Mutational analysis of a minibinder against a DUF4352 domain-containing protein

The target is a DUF4352 domain-containing protein from Microbacteriaceae, and the sequence used may represent one domain of it. The site consists mostly of loops, together with a short stretch of strand.

Target sequence: MVEATWGQVADLGNGVQATIADSKRLEVKAETPGETSGPAVALTVELTNKSQGSIDVGSPIVTLTDQAGVLGQPTTSSPFKPFTGSVAPGKSAAAVLVFLVPRSDAGPFKLSVTYAAGQPTALFSGTI

Starting 64-residue minibinder: KYYLVRGIYLSGSKQIMMIVEAKDEDDAKDAFLERMLENGFKSIEDLEKYLKENPMIIKAVQIN

On the target, the site takes in the Thr32–Thr36 loop, the Gly58–Thr63 segment that runs into a strand, and loop residues from Leu71 to Pro82. All structures and effects on binding are computed predictions, presumably reasonable ones, and none has been measured. Each variant is made from and compared with the incumbent, the best design up to that point. Below, residues belong to the binder unless assigned to the target.

1. The variant carrying p.Ile16Leu, p.Asn39His and p.Ile63Thr is predicted to bind much more weakly than the starting design. Originally, Ile16 in strand 2 rests against target Thr32 and Glu35, while loop residue Asn39 hydrogen-bonds to target Thr36 and, backbone to backbone, to target Gly34. Ile63 is peripheral. The variant cannot be placed reliably on the target, so disruption of these loop contacts is only a possible explanation.

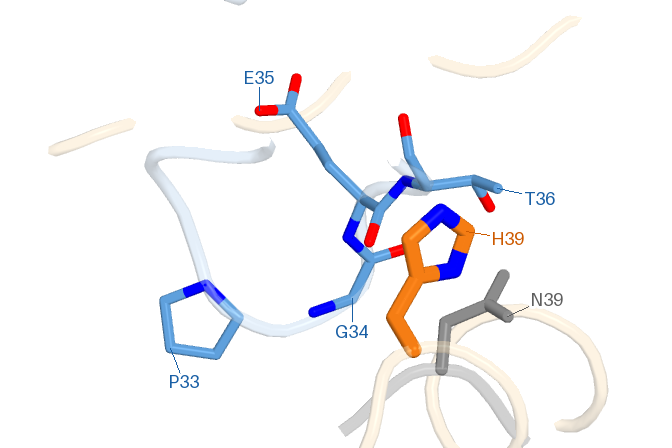
The p.Asn39His mutation, with the variant laid onto the earlier design's pose, showing the old side chain in gray, the new one in orange and target Pro33 to Thr36 in blue. Here and below, any dashes link polar atoms that lie close in one sampled model; the text counts only contacts that most of the models share.

2. With p.Ile16Met and p.Met18Lys, both in strand 2, the design is predicted to bind more tightly and becomes the incumbent. Met16 keeps the contact with target Glu35 but trades target Thr32 for Gly34, and Tyr9 also loosens from that threonine. Where Met18 only grazed the target, Lys18 hydrogen-bonds to the backbone of target Gly34. A flexible methionine and a long hydrogen-bond donor plausibly suit the accessible backbone around a glycine, although their contributions cannot be separated.

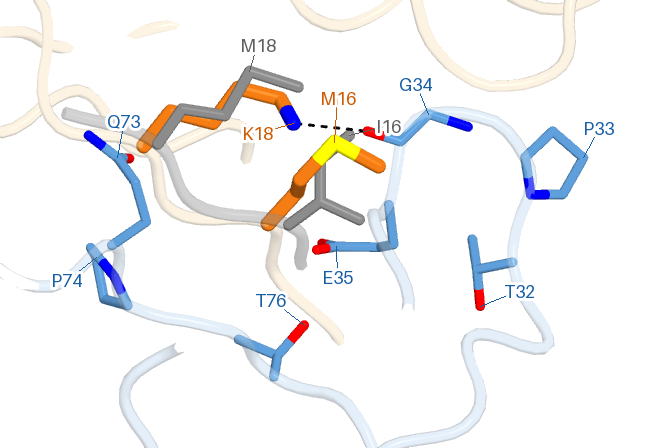
The p.Ile16Met and p.Met18Lys mutations beside target Thr32, Gly34, Glu35 and Gln73.

3. Much weaker binding is predicted for p.Leu4Ala, p.Arg6Val and p.Val61Tyr. In strand 1 of the incumbent, Leu4 lightly touches the target and Arg6 hydrogen-bonds to the backbone of target Pro60. Val61, in strand 3, lies against target Ile61. None of the replacements holds a steady contact, suggesting that this side of the interface no longer fits, despite added packing between Asn39 and target Thr36.

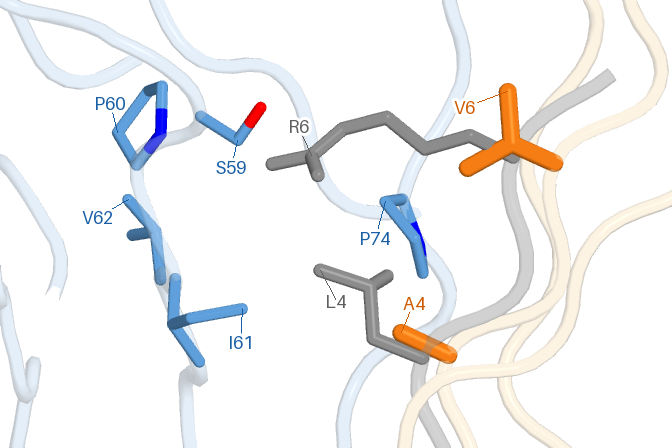
The p.Arg6Val and p.Leu4Ala mutations near target Ser59, Pro60, Ile61 and Val62.

4. Combining p.Tyr2Arg, p.Lys18Phe and p.Met36Leu gives a design predicted to bind more weakly. Arg2 still meets target Leu71. The phenylalanine side chain, however, cannot reproduce the hydrogen bond from Lys18 to target Gly34, and Leu36 in helix 1 only brushes the glycine that Met36 covered. A looser hold on this loop may outweigh new contacts from Lys14 to target Glu35 and Thr76, and from Gln15 to target Phe80.

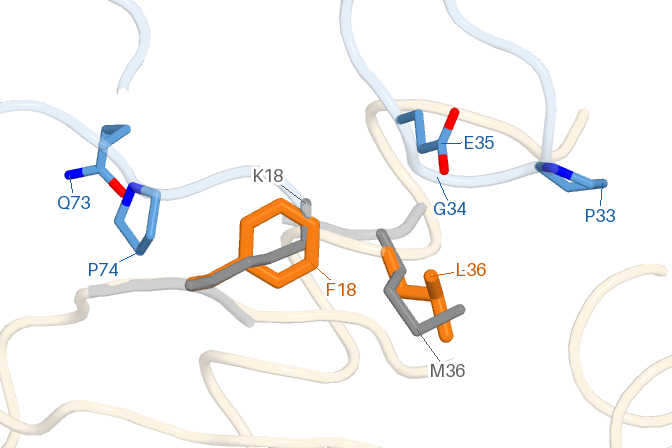
The p.Lys18Phe and p.Met36Leu mutations with target Pro33, Gly34 and Gln73.

5. The mutations p.Leu4Met, p.Met36Ile and p.Tyr50Phe together weaken predicted binding. Met4 reaches target Pro74, Ile36 stays against target Gly34, and Gln15 gains target Phe80. The evident loss is in helix 2, where Phe50 does not maintain the contact of Tyr50 with target Pro33. The tyrosine hydroxyl may help seat the ring, but this variant does not isolate its role.

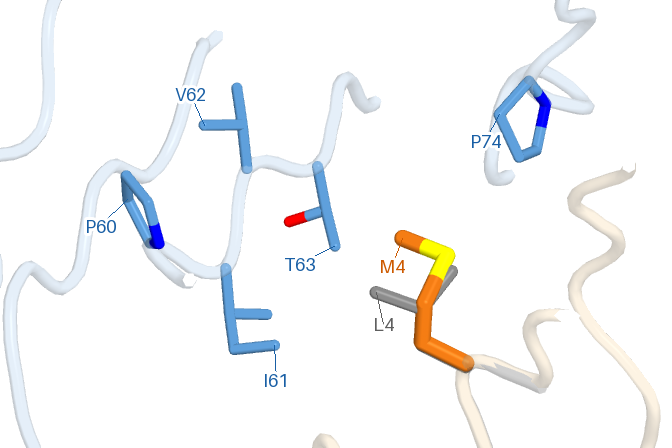
The p.Leu4Met mutation among target Pro60, Ile61, Val62 and Pro74.

6. A variant with p.Arg6His and p.Asn39Arg is predicted to bind more weakly. The shorter His6 gives up the hydrogen bond to target Pro60. Arg39 preserves the hydrogen bonds to target Gly34 and Thr36, but its packing shifts from target Glu35 to Thr36. Either the lost bond or the larger residue at the loop could be responsible.

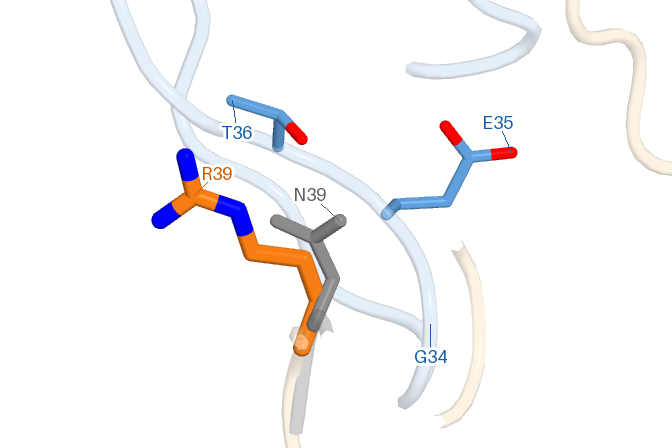
The p.Asn39Arg mutation next to target Gly34, Glu35 and Thr36.

7. Introducing p.Tyr9Phe and p.Met16Arg makes predicted binding much weaker. Phe9 loses a marginal contact with target Thr32. Arg16 hydrogen-bonds to that threonine and to the backbone of target Pro33, and lies against target Glu35, which gains a salt bridge with Lys14. However, Lys18 loses its hydrogen bond to target Gly34 and Met36 its packing there. The new polar contacts appear to come at the expense of a more favorable arrangement around the glycine.

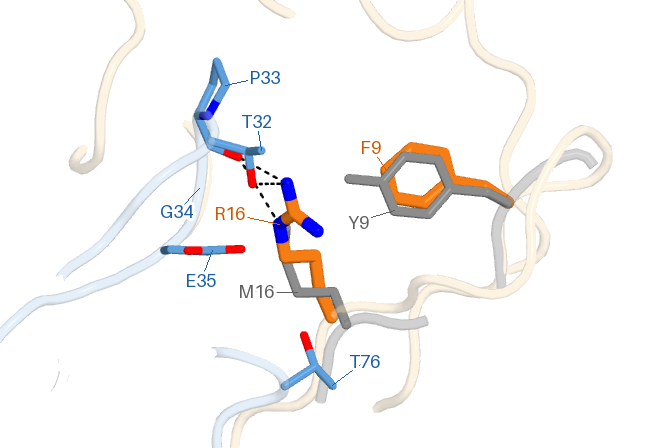
The p.Met16Arg and p.Tyr9Phe mutations alongside target Thr32 to Glu35.

8. With p.Leu4Met, p.Met16Phe and p.Tyr50Phe, the design is predicted to bind much more weakly. No dependable bound arrangement emerges, so the new contacts are unknown. The mutations at positions 4 and 50 also occur in variant 5, where the loss is smaller. This casts suspicion on Phe16, whose rigid ring may fit poorly where methionine lies along target Gly34 and Glu35.

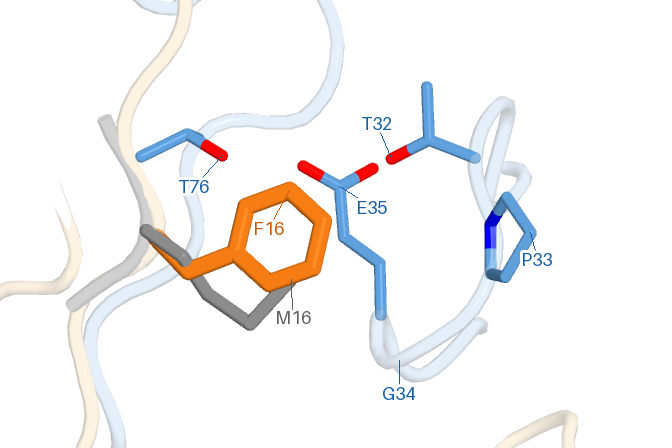
The p.Met16Phe mutation with target Thr32 to Glu35 and Thr76.

9. Binding is predicted to be much weaker with p.Ile19His, p.Met36Leu and p.Ile63Tyr. In the incumbent, Ile19 of strand 2 sits against target Leu71 and Pro74, and its backbone hydrogen-bonds to target Gln73. Met36 covers target Gly34, while Ile63 makes only glancing contact. A polar histidine may be ill suited to the nonpolar leucine and proline patch, but the modelled complex is too uncertain to show which mutation matters.

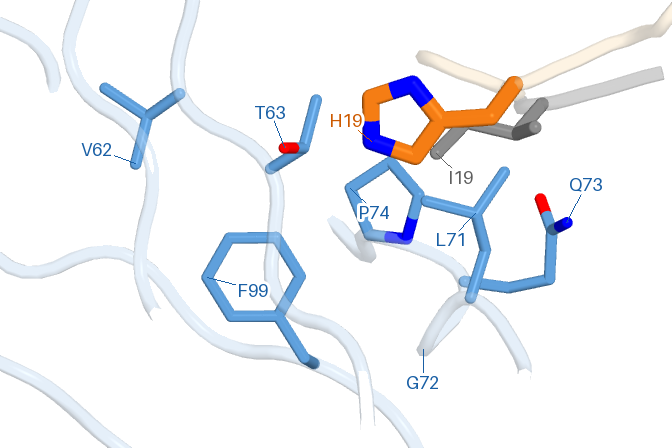
The p.Ile19His mutation near target Leu71, Gly72, Gln73 and Pro74.

10. The combination of p.Met17His, p.Lys18Asn and p.Phe41Ile is predicted to bind much more weakly. His17 in strand 2 retains the contacts with target Pro74, Thr76 and Phe80. Loop residue Ile41 still meets target Pro33, as Met16 now does too. However, the shorter Asn18 lacks the hydrogen bond to target Gly34, and Asn39 loses its bond to target Thr36. These losses may contribute, as may placing a polar ring on a largely nonpolar surface.

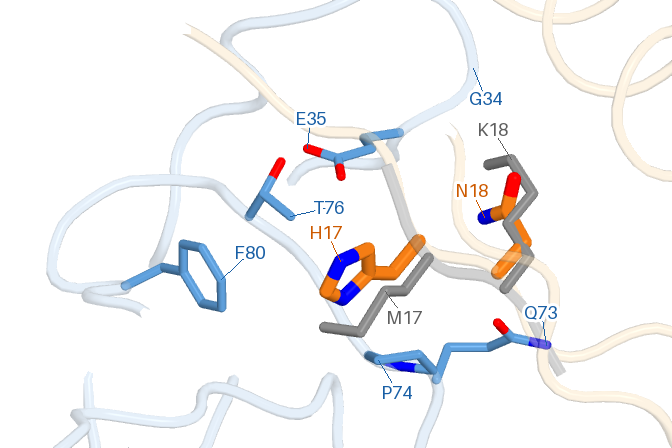
The p.Met17His and p.Lys18Asn mutations beside target Gly34, Pro74, Thr76 and Phe80.

11. After p.Arg6Phe, p.Gln15Phe and p.Asn39Thr, predicted binding is essentially unchanged, and the incumbent stays. Phe6 loses the hydrogen bond to target Pro60. Phe15 keeps its backbone bond to target Thr76 and adds packing against target Thr76 and Phe80, while Tyr9 regains target Thr32. Thr39 hydrogen-bonds to target Gly34 but no longer to target Thr36. Gains and losses may cancel, and the Arg6 bond appears dispensable in this setting.

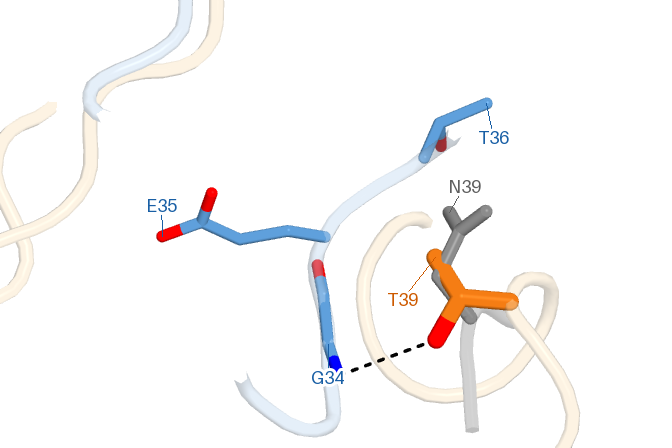
The p.Asn39Thr mutation with target Gly34, Glu35 and Thr36.

12. The variant bearing p.Arg6Tyr, p.Ile19Ser and p.Met36Gln is predicted to bind much more weakly. It replaces the arginine that reached target Pro60 and makes polar the side chains that lay against target Leu71 and Pro74 (position 19) and target Gly34 (position 36). Weakening several parts of the interface at once is a plausible cause, but no trustworthy placement is available to confirm it.

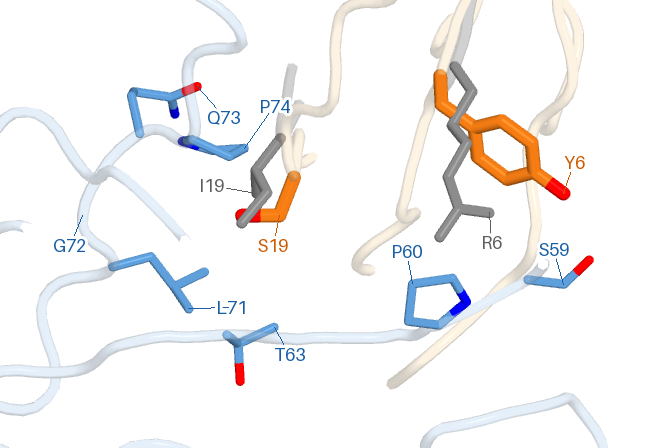
The p.Ile19Ser and p.Arg6Tyr mutations, with the variant laid onto the earlier design's pose, near target Pro60, Leu71 and Pro74.

13. Weaker binding is predicted for p.Tyr9Phe, p.Met17Gln and p.Lys18Arg. Arg18 keeps the hydrogen bond to target Gly34 and also bonds to target Thr36. Lys14 gains contact with target Thr32, which Phe9 no longer steadily touches. Gln17 remains against target Pro74 and Thr76 but leaves target Phe80. Its polar amide may suit this surface poorly, although the other mutations could share the cost.

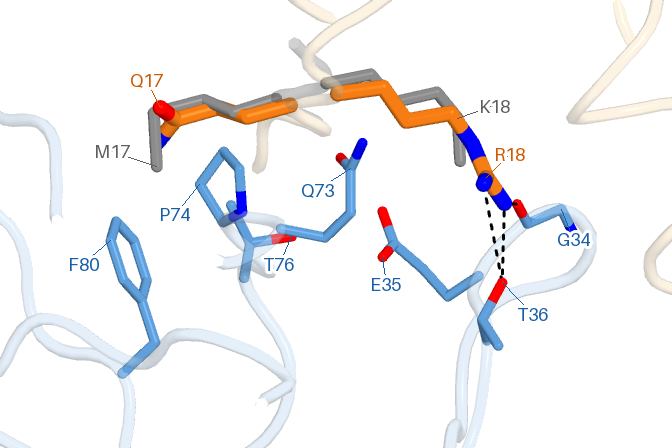
The p.Met17Gln and p.Lys18Arg mutations among target Gly34, Thr36, Pro74, Thr76 and Phe80.

14. The combination of p.Met17Leu, p.Arg35Met and p.Ile57Thr is predicted to bind more tightly, and all three mutations are carried forward. Like Gln17, Leu17 contacts target Pro74 and Thr76 without target Phe80, hinting that nonpolar character matters more here than reach. Met35 in helix 1 skims target Gly34 and Gln73 as the arginine did, and position 57 in strand 3 has no persistent contact before or after. The contacts alone do not explain the gain.

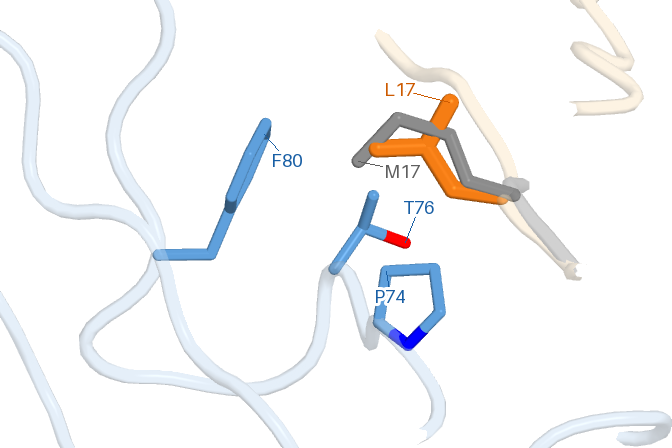
The p.Met17Leu mutation next to target Pro74, Thr76 and Phe80.

15. With p.Leu4Val, p.Met16Leu and p.Phe41Val, the design is predicted to bind much more weakly. Leu4 rests on target Ile61 in the current incumbent, and Val4 loses this contact. Leu16 keeps target Gly34 but not Glu35, and Val41 scarcely reaches target Pro33. Packing is also lost between Met36 and target Gly34, and between Asn39 and target Glu35. The shorter side chains probably leave the interface underfilled.

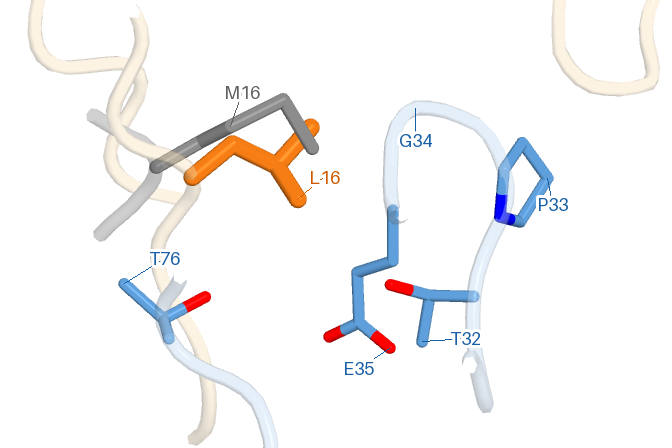
The p.Met16Leu mutation alongside target Thr32 to Glu35 and Thr76.

16. Together, p.Gln15Ser, p.Met16Val and p.Ile19Ser weaken predicted binding. The serines preserve the backbone hydrogen bonds, but Ser15 loses packing against target Phe80, and Ser19 against target Leu71 and Pro74. Val16 still meets target Gly34 and Glu35. Tyr9 and Leu17 gain contacts with that target loop, whereas Leu4 loses its packing with target Ile61 and Arg6 its bond to target Pro60. Backbone bonding apparently does not make up for the missing side-chain contacts.

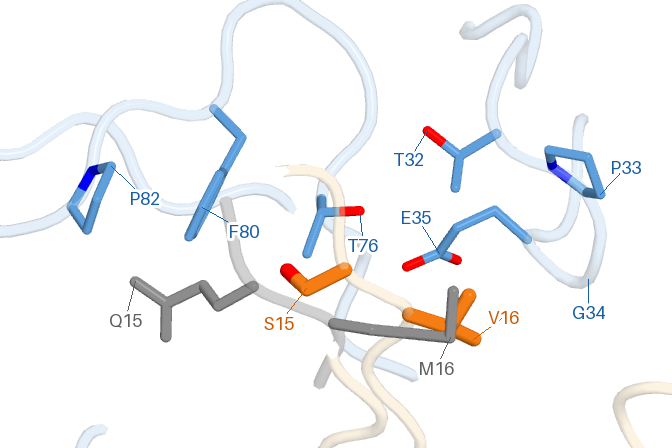
The p.Met16Val and p.Gln15Ser mutations near target Gly34, Glu35, Thr76 and Phe80.

17. A variant with p.Tyr2Asn, p.Ile19Val and p.Ile63Val is predicted to bind more tightly and replaces the incumbent. Asn2 maintains contact with target Leu71. Val19 keeps the interactions of isoleucine and adds packing against target Gln73, while loop residue Val63 settles against target Thr63, which Ile63 only grazed. Slightly smaller side chains that remain nonpolar may allow closer seating, though no single mutation can be credited.

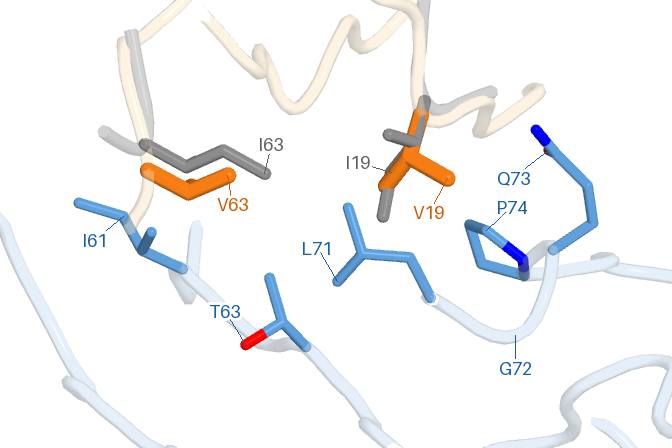
The p.Ile19Val and p.Ile63Val mutations with target Thr63, Leu71, Gln73 and Pro74.

Variant 17 is the best design overall and is predicted to bind much more tightly than the starting design. It carries p.Tyr2Asn, p.Ile16Met, p.Met17Leu, p.Met18Lys, p.Ile19Val, p.Arg35Met, p.Ile57Thr and p.Ile63Val.

Final sequence: KNYLVRGIYLSGSKQMLKVVEAKDEDDAKDAFLEMMLENGFKSIEDLEKYLKENPMTIKAVQVN

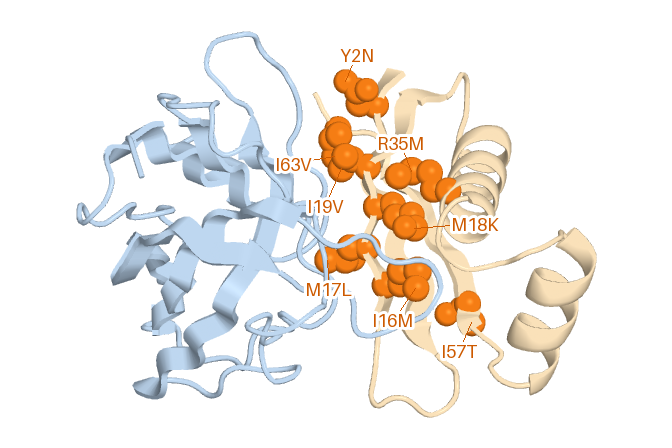
The whole final complex, with the target in pale blue, the binder in pale orange and side chains that differ from the start as orange spheres.

The predictions favor a binder that lays strand 2 across the site, with backbone hydrogen bonds from position 15 to target Thr76 and from position 19 to target Gln73. Because every variant combines mutations, the preferences at individual positions are inferences. Positions 17 and 19 do best with modest nonpolar side chains, here leucine and valine, against the surface formed by target Leu71, Pro74 and Thr76. Leu4, Val61 and Val63 extend this packing to target Ile61 and Thr63.

At the target's Thr32–Thr36 loop, the favored arrangement encloses Gly34 with the binder's flexible Met16 and Met36 and with hydrogen bonds from Lys18 and Asn39. The aromatic Phe41 and Tyr50 cover target Pro33. The predictions argue against polar residues at 17 and 19, arginine or an aromatic ring at 16, shorter side chains at 4 and 41, and replacement of Met16, Lys18, Met36 or Tyr50. They also give no reason to pursue extra hydrogen bonds or salt bridges at the expense of the fit around target Gly34.